Scientist: The target is methylated-DNA--protein-cysteine methyltransferase from Clupeocephala: MSDSGSCVLREVTLCSPVGEILLSGCEIGVHTINIKLGTDKDESVHPVGPSEMSPQLQHCVDWLQCYFMKPESVSALPLPTLHNPLMQSDSFKAHVLWTLFKEVGLGKTVSYKQLAEMIGNPKAVRAVGSAMKNNPIPLIVPCHRVLRSSGDSGSYMGGKGDDIKLNASKSEKSI

The starting binder is a nanobody: EVQLVESGGGVVQPGGSLRLSCVASRILSELIFMAWYRQTPGNQRDWLATIGSSGSTFYADSVKGRFTVSRDNAKNTVYLQMNSLRPEDTALYYCRDFEYDYWGQGTLVTVSS

Here is the predicted structure of the unmutated complex.
């Protein structure tokens, strides 16, 4: 049983091409990725300041380093294990996020409407949008690959992450 | 690590029923989402249904009302009950674990008069 706050969380702040990333997780897996708006960008991914990382957090850092530095090779790495309450539930939002994670790989994109169709509820476009806004682990769970049906990037993370979405899309296109 | 084995495929007439089984090598209750897919030759695998660890179910429009996914955690088995089968349901049927992304070998369903 891993409920009721039994997780011992570790946090690490990373420099990255999209700004500073606050990564949190436990011995089981990654809990959250928070990309800090308005922070300095770096060409590389590395921890800033002292950090004590679990093996699962270190794997996530390695995965992110590969994603940004050698994106053509990232699909060969094992995906980080996710241990977030939303991702561990079997709610509608979790189903959307897991479907996105598993069906929309590197170099692919879908519209919000297409994702709603993929989950068997073509009328649920607003609810899919809500799941994208509430994605606790962006980059790994690739909400940046979900576009408006016009092909427009649309608002990402409530409009705060437009630069992040554009940067991630450019990195993936260079493949 | 996770081994999935499908069974229960066979030949059935239009309007008939089949029940597919997928036996998992891990404790099924520890797997968040299990899904059924099908594939016809020359095409990508199509998602059909998903069942969550607490019994939530999701269905593709093409099978909603005809197919029912269920799970029996004591037997580490996920089922796909297929009713009112049509010739276009002829395919190789797979189960899939989302967490570890393993697939079974598939079981063939043929719907023909």
């Amino acid at each position: 049983m891993s409920d009721s706050g039994s997780c011992v969380l570790r946090e690490v702040t990373l420099c990255s091409p999209v700004g500073e990333i606050l990564l949190s997780g436990c011995e089981i897996g990654v809990h959250t990725i928070n990309i800090k708006l308005g922070t300095d960008k770096d060409e590389s991914v590395h921890p800033v300041g002292p950090s004590e990382m679990s093996p699962q957090l270190q794997h996530c850092v390695d995965w992110l380093q590969c994603y940004f530095m050698k994106p053509e090779s990232v699909s060969a790495l094992p995906l980080p294990t996710l241990h977030n309450p939303l991702m561990q539930s079997d709610s509608f939002k979790a189903h959307v996020l897991w479907t996105l994670f598993k069906e929309v790989g590197l170099g692919k994109t879908v519209s919000y409407k297409q994702l709603a169709e993929m989950i068997g509820n073509p009328k649920a476009v607003r609810a899919v949008g809500s799941a994208m806004k509430n994605n606790p682990i962006p980059l790994i769970v690739p909400c940046h690959r979900v576009l408006r049906s016009s092909g427009d990037s649309g608002s990402y993370m409530g409009g705060k992450g437009d630069d992040i979405k554009l940067n991630a899309s450019k990195s993936e296109k260079s493949i | 690590e996770v081994q999935l084995v499908e069974s229960g495929g066979g030949v059935v007439q239009p309007g008939g029923s089949l029940r597919l089984s997928c036996v998992a090598s891990r404790i099924l209750s520890e797997l968040i989402f299990m899904a059924w897919y099908r594939q016809t030759p020359g095409n990508q695998r199509d998602w059909l249904a998903t069942i969550g660890s607490s019994g939530s179910t999701f269905y593709a429009d093409s099978v909603k009302g005809r197919f029912t996914v269920s799970r029996d955690n004591a037997k580490n088995t996920v089922y796909l009950q297929m009713n009112s089968l049509r010739p276009e349901d002829t395919a190789l049927y797979y189960c899939r674990d989302f967490e570890y992304d393993y697939w079974g070998q598939g079981t063939l369903v043929t719907v023909s008069s």

How does it sit?

Colleague: Numbering sequentially along each chain, binder Phe33 in CDR1 rests against target Asp90, Ala94, His95 and Trp98. CDR2 gathers around target Asp90 and His95, CDR3 meets target Trp98, Lys102 and Glu103, and framework residues also contribute. All structures and outcomes here are computed, not measured.

Scientist: I'm thinking about F98Y for the binder. Worth it?

Colleague: Probably not; binding is predicted to fall sharply. Binder Phe98 lies against target Trp98 and Lys102, and its backbone hydrogen-bonds to that lysine. Tyrosine adds only a hydroxyl, but this variant cannot be placed reliably, so the cause is unclear.

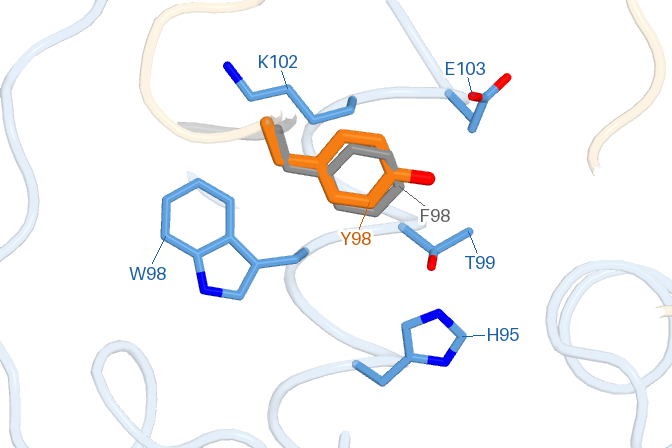
F98Y is overlaid on the earlier pose near target Trp98 and Lys102, with the old side chain gray, the new orange and target residues blue. Here and below, any dashes link polar atoms that lie close in one sampled model; some don't hold up in repeat predictions, and the text doesn't count them.

Scientist: What verdict would you give S56N/E99Q?

Colleague: Very favourable; predicted binding rises greatly, making this the running best. Binder Asn56 keeps serine's side-chain hydrogen bonding to target Asp90, though its backbone bond goes. Binder Gln99 sheds a negative charge, stays against target Trp98 and gains a hydrogen bond to the target's Leu82 backbone. An amide can donate where glutamate cannot, but neither edit can be credited alone.

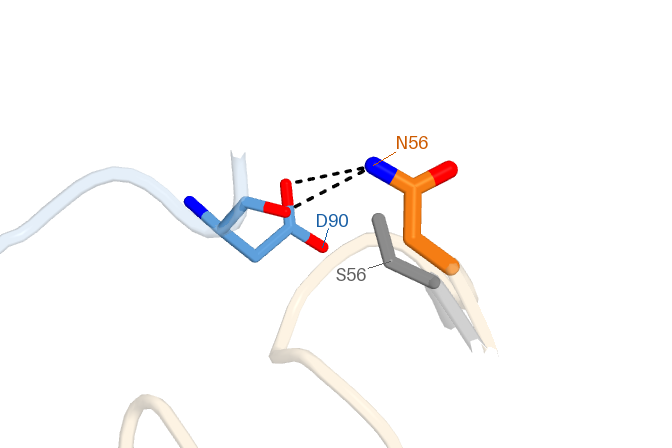
S56N is shown beside target Asp90.

Scientist: Would swapping the running best for the T50R variant improve our hit?

Colleague: No, a predicted setback. Like threonine, arginine hydrogen-bonds to target His95, and it also reaches Thr99. However, binder Ile32, Phe33 and Asn56 lose contacts with target Asp90, suggesting that the longer side chain unsettles its neighbours.

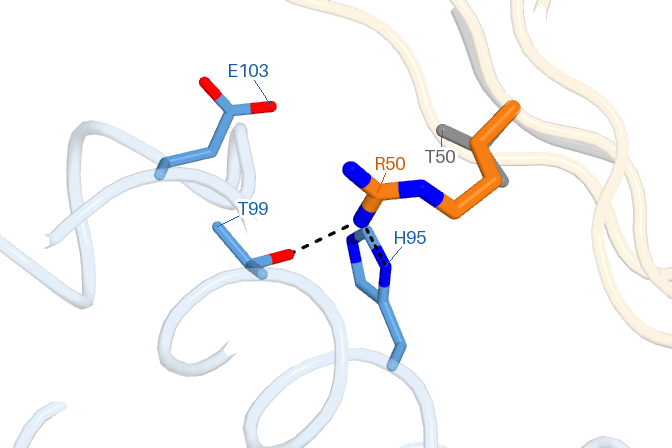
T50R is shown with target His95, Thr99 and Glu103.

Scientist: Would F58W make the binder better?

Colleague: Probably not; predicted binding looks unchanged. Binder Phe58 touches target Phe92 and His95. Tryptophan keeps only His95, which binder Trp47 stops touching, so the larger ring offers no evident advantage.

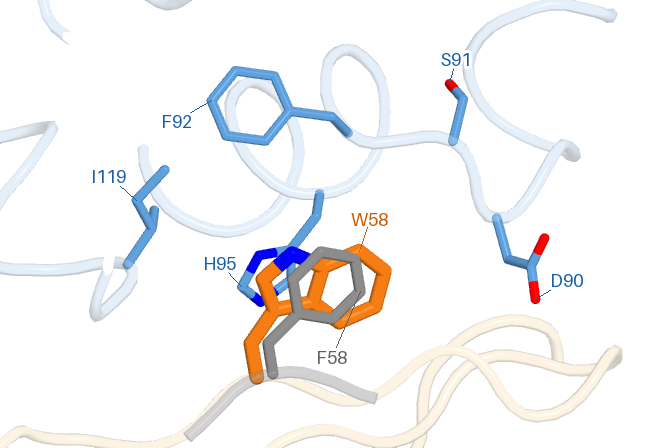
F58W is shown near target Phe92 and His95.

Scientist: Would you expect R96D/F98D to destabilise the complex?

Colleague: Yes, severe destabilisation is predicted, with no dependable pose. Binder Arg96 normally forms a salt bridge with target Glu103, while Phe98 covers target Trp98 and Lys102. The aspartates plausibly bring charge repulsion and remove aromatic packing, though their effects cannot be separated.

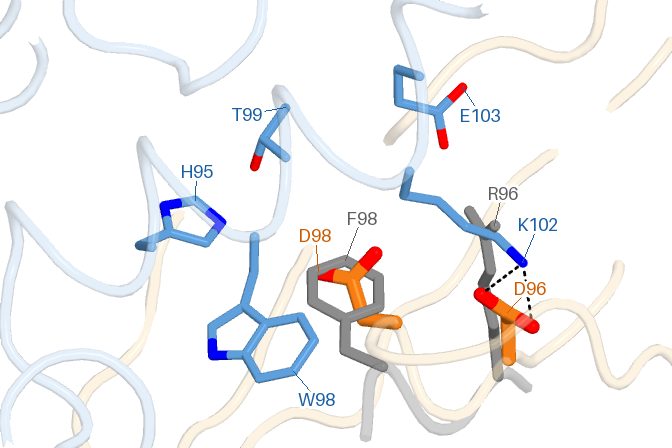
R96D/F98D is shown with target Trp98, Lys102 and Glu103.

Scientist: Is S53T worth making?

Colleague: Not for binding; no change is expected. Either residue hydrogen-bonds to target Asp90 through its backbone, which needs no extra methyl group. Binder Gln99 gains a hydrogen bond to target Gln88 without apparent benefit, and serine stays.

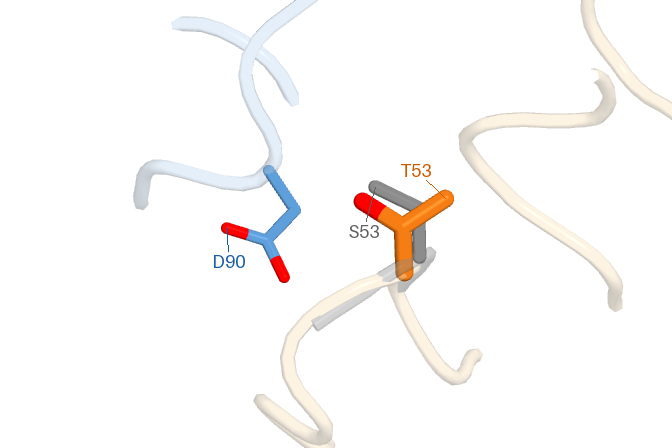
S53T is shown beside target Asp90.

Scientist: What is your verdict on D101S?

Colleague: Unfavourable; predicted binding goes down. Binder Asp101 forms a salt bridge with target Lys102, whereas neutral serine hardly reaches it. Losing that charge pairing is the likely cost.

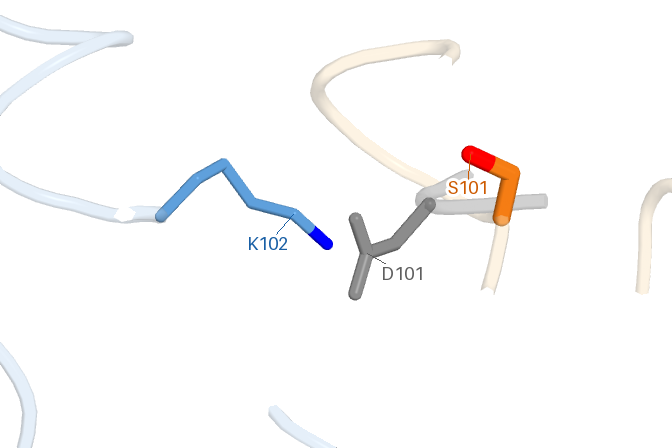
D101S is shown beside target Lys102.

Scientist: Would switching to the F98A variant improve our hit?

Colleague: No, a large predicted setback, with no trustworthy pose. Alanine's methyl presumably cannot fill the space that the ring occupies against target Trp98 and the hydrocarbon stretch of Lys102.

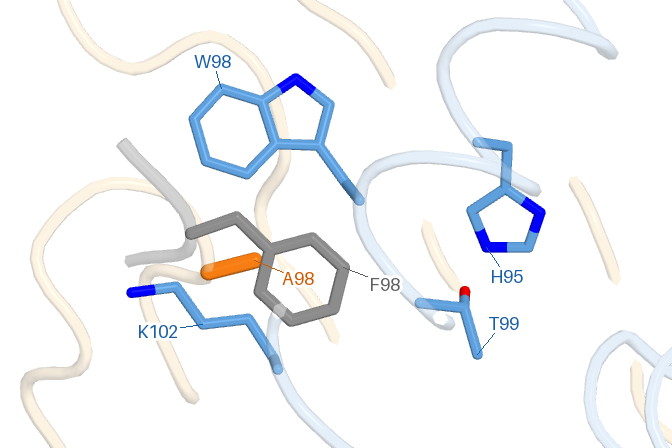
F98A is shown with target Trp98 and Lys102.

Scientist: Would G52F make the binder better?

Colleague: Probably not; it looks far worse in the predictions. Binder Gly52 only grazes target Asp90. A bulky ring may crowd this part of CDR2 or alter its backbone shape, but the variant's placement is too uncertain to tell.

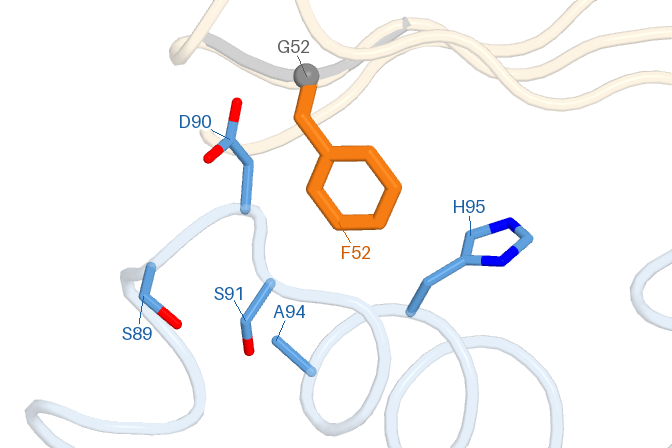
G52F is overlaid on the earlier pose near target Asp90, Ala94 and His95.

Scientist: Would you expect F98L to destabilise the complex?

Colleague: Yes, the modelled complex is less stable. Leucine preserves the backbone hydrogen bond to target Lys102 but loses the packing against Trp98 and Lys102. New contacts elsewhere do not compensate, suggesting that hydrophobicity alone cannot replace a flat ring.

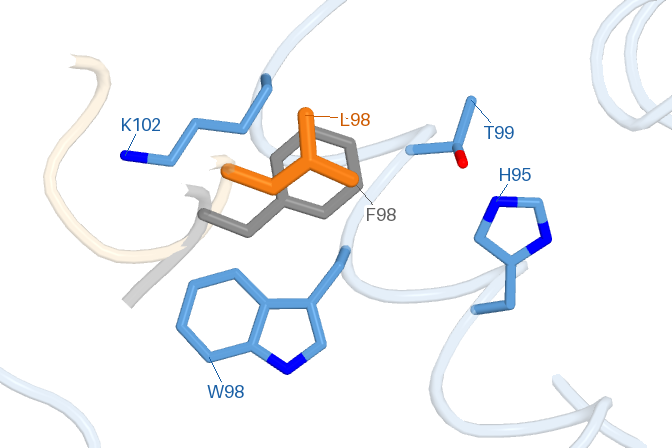
F98L is shown near target Trp98 and Lys102.

Scientist: I'm considering Y59R. Worth it?

Colleague: Not for binding; no change is expected. Binder Tyr59 merely brushes target Gly120, and arginine only skims Ile119 and Gly120. The position seems too peripheral for this edit to matter.

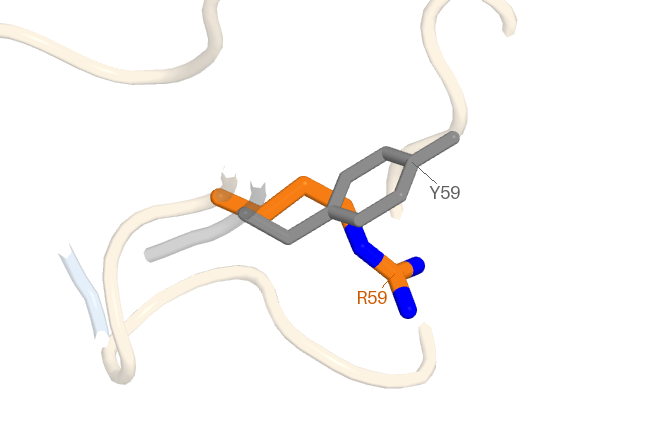
Y59R is shown with no target residue close enough to draw.

Scientist: What verdict would you give F98Y now, on top of S56N/E99Q?

Colleague: Favourable; predicted binding goes up, and this becomes the running best. Tyrosine retains the packing against target Trp98 and Lys102 and the backbone hydrogen bond, while binder Gln99 comes off Trp98. Those contacts don't explain the gain. The same edit fares badly in the first step, so its effect apparently depends on the accompanying edits.

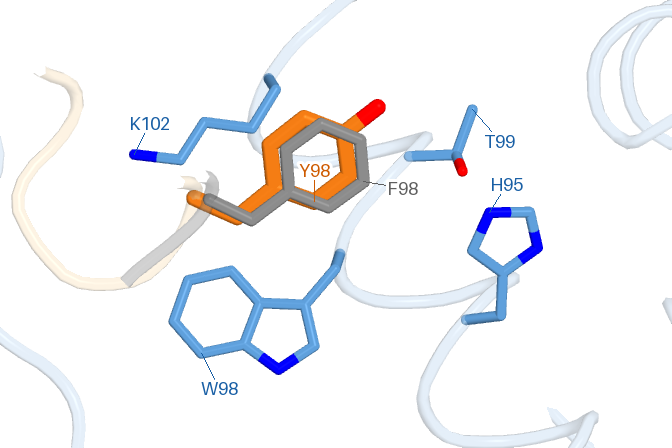
F98Y is shown with target His95, Trp98, Thr99 and Lys102.

Scientist: Would swapping the running best for the Y100I variant help?

Colleague: No, a large setback is predicted. Binder Tyr100 leans on target Thr81; isoleucine trades that for a backbone hydrogen bond to target Lys102. Binder Gln99 loses its bond to target Leu82, and binder Arg96 and Asp101 stop packing against Lys102, suggesting that CDR3 shifts.

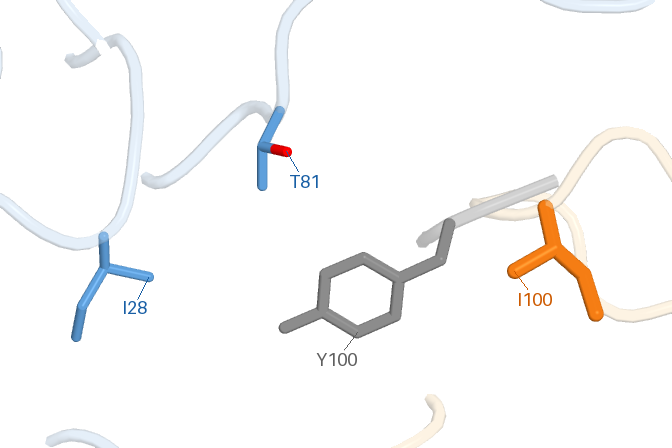
Y100I is shown with target Ile28 and Thr81.

Scientist: Would Y100T make the binder better?

Colleague: Probably not; predicted binding looks worse. Threonine likewise exchanges target Thr81 for a backbone bond to Lys102, and binder Gln99 again releases target Leu82. The tyrosine ring may hold the loop in a way these smaller, branched side chains cannot.

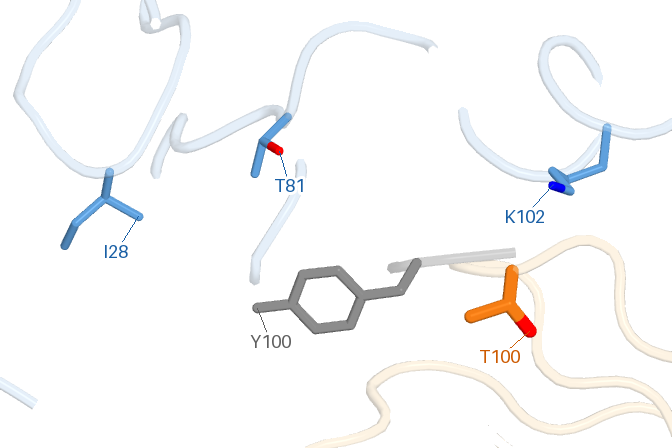
Y100T is shown with target Ile28, Thr81 and Lys102.

Scientist: Would you expect G55N/R96P to destabilise the complex?

Colleague: Yes, greatly, according to the prediction. Binder position 55 scarcely meets target Asp90 either way. Proline removes the salt bridge to target Glu103, while binder Tyr98 loses its backbone bond to target Lys102 and binder Tyr100 leaves target Thr81. Proline may distort CDR3, but this step does not isolate it.

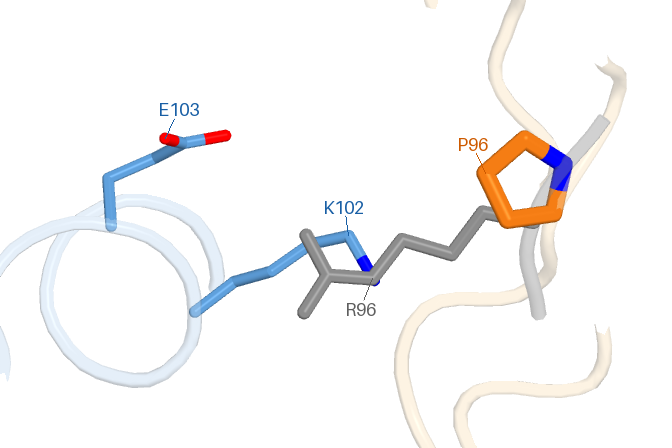
R96P is shown with target Lys102 and Glu103.

Scientist: I'm thinking about S54F/Y98R. Worth it?

Colleague: Probably not; binding is predicted to fall steeply, and no reliable pose emerges. Phenylalanine adds bulk where binder Ser54's backbone bonds to target Asp90, while arginine replaces a ring with positive charge beside target Lys102. Either could be responsible.

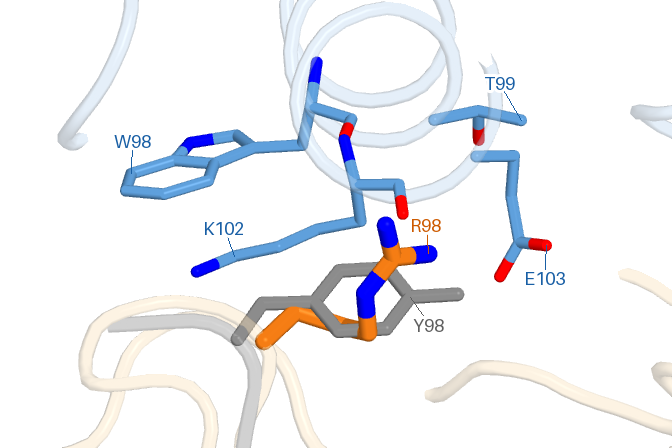
Y98R is overlaid on the earlier pose near target Trp98, Lys102 and Glu103.

Scientist: What verdict would you give S53R?

Colleague: Favourable; predicted binding rises, giving a new running best. Binder Ser53 has only a glancing contact with target Asp90 by this step. Arginine bonds to Asp90 through its backbone, lies against target Met1 and hydrogen-bonds to the target's Gln88 backbone. Its reach probably helps, and its charge may suit the nearby aspartate.

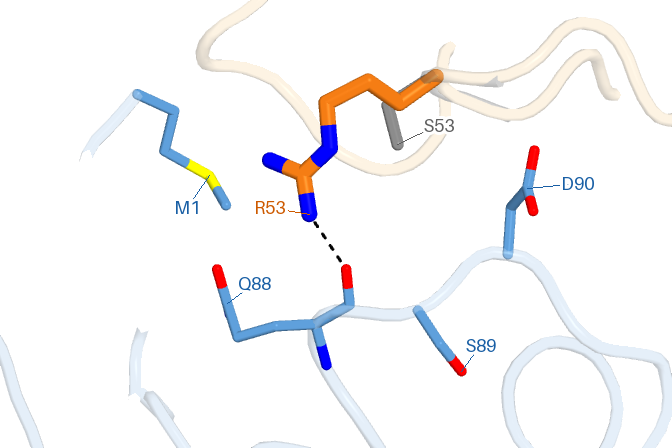
S53R is shown with target Met1, Gln88 and Asp90.

Scientist: Would switching to the Y98P variant improve our hit?

Colleague: No, a large predicted setback. Proline gives up the ring's packing against target Trp98 and Lys102 and the backbone bond to that lysine. Binder Arg96 and Asp101 also lose packing there, suggesting that its constrained backbone disturbs the loop.

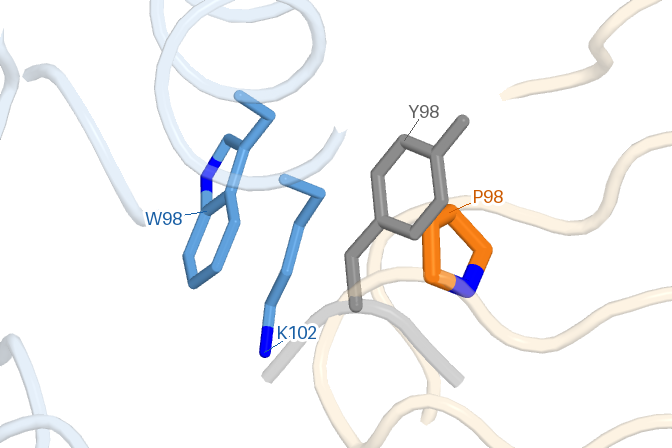
Y98P is shown with target Trp98 and Lys102.

Scientist: Which design comes out best overall?

Colleague: The one carrying S53R/S56N/F98Y/E99Q, which has a confidently modelled interface and is predicted to bind far better than the start: EVQLVESGGGVVQPGGSLRLSCVASRILSELIFMAWYRQTPGNQRDWLATIGRSGNTFYADSVKGRFTVSRDNAKNTVYLQMNSLRPEDTALYYCRDYQYDYWGQGTLVTVSS

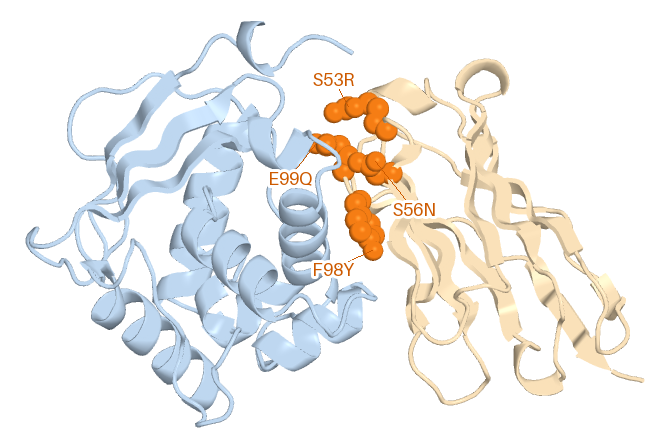
The whole final complex is shown with the target pale blue, the binder pale orange and the changed side chains as orange spheres.

Scientist: So what does this target want from a binder?

Colleague: The predictions favour an aromatic ring at binder position 98 against target Trp98 and Lys102, with tyrosine preferred once Asn56 and Gln99 are present. They also favour complementary charges, with binder Arg96 facing target Glu103 and binder Asp101 facing target Lys102, plus binder Tyr100 against target Thr81.

Around target Asp90, they favour a small Gly52 and a long, hydrogen-bonding Arg53 in the binder, with compact Thr50 beside target His95. The binder's amides at 56 and 99 are supported only as a pair, and its Phe33 and Trp47 provide packing that no edit probes.

The predictions argue against non-aromatic residues at binder position 98, smaller branched ones at 100, bulk at 50 or 52, and removing the salt bridges. A new hydrogen bond is no assurance of a gain when neighbouring contacts are lost with it.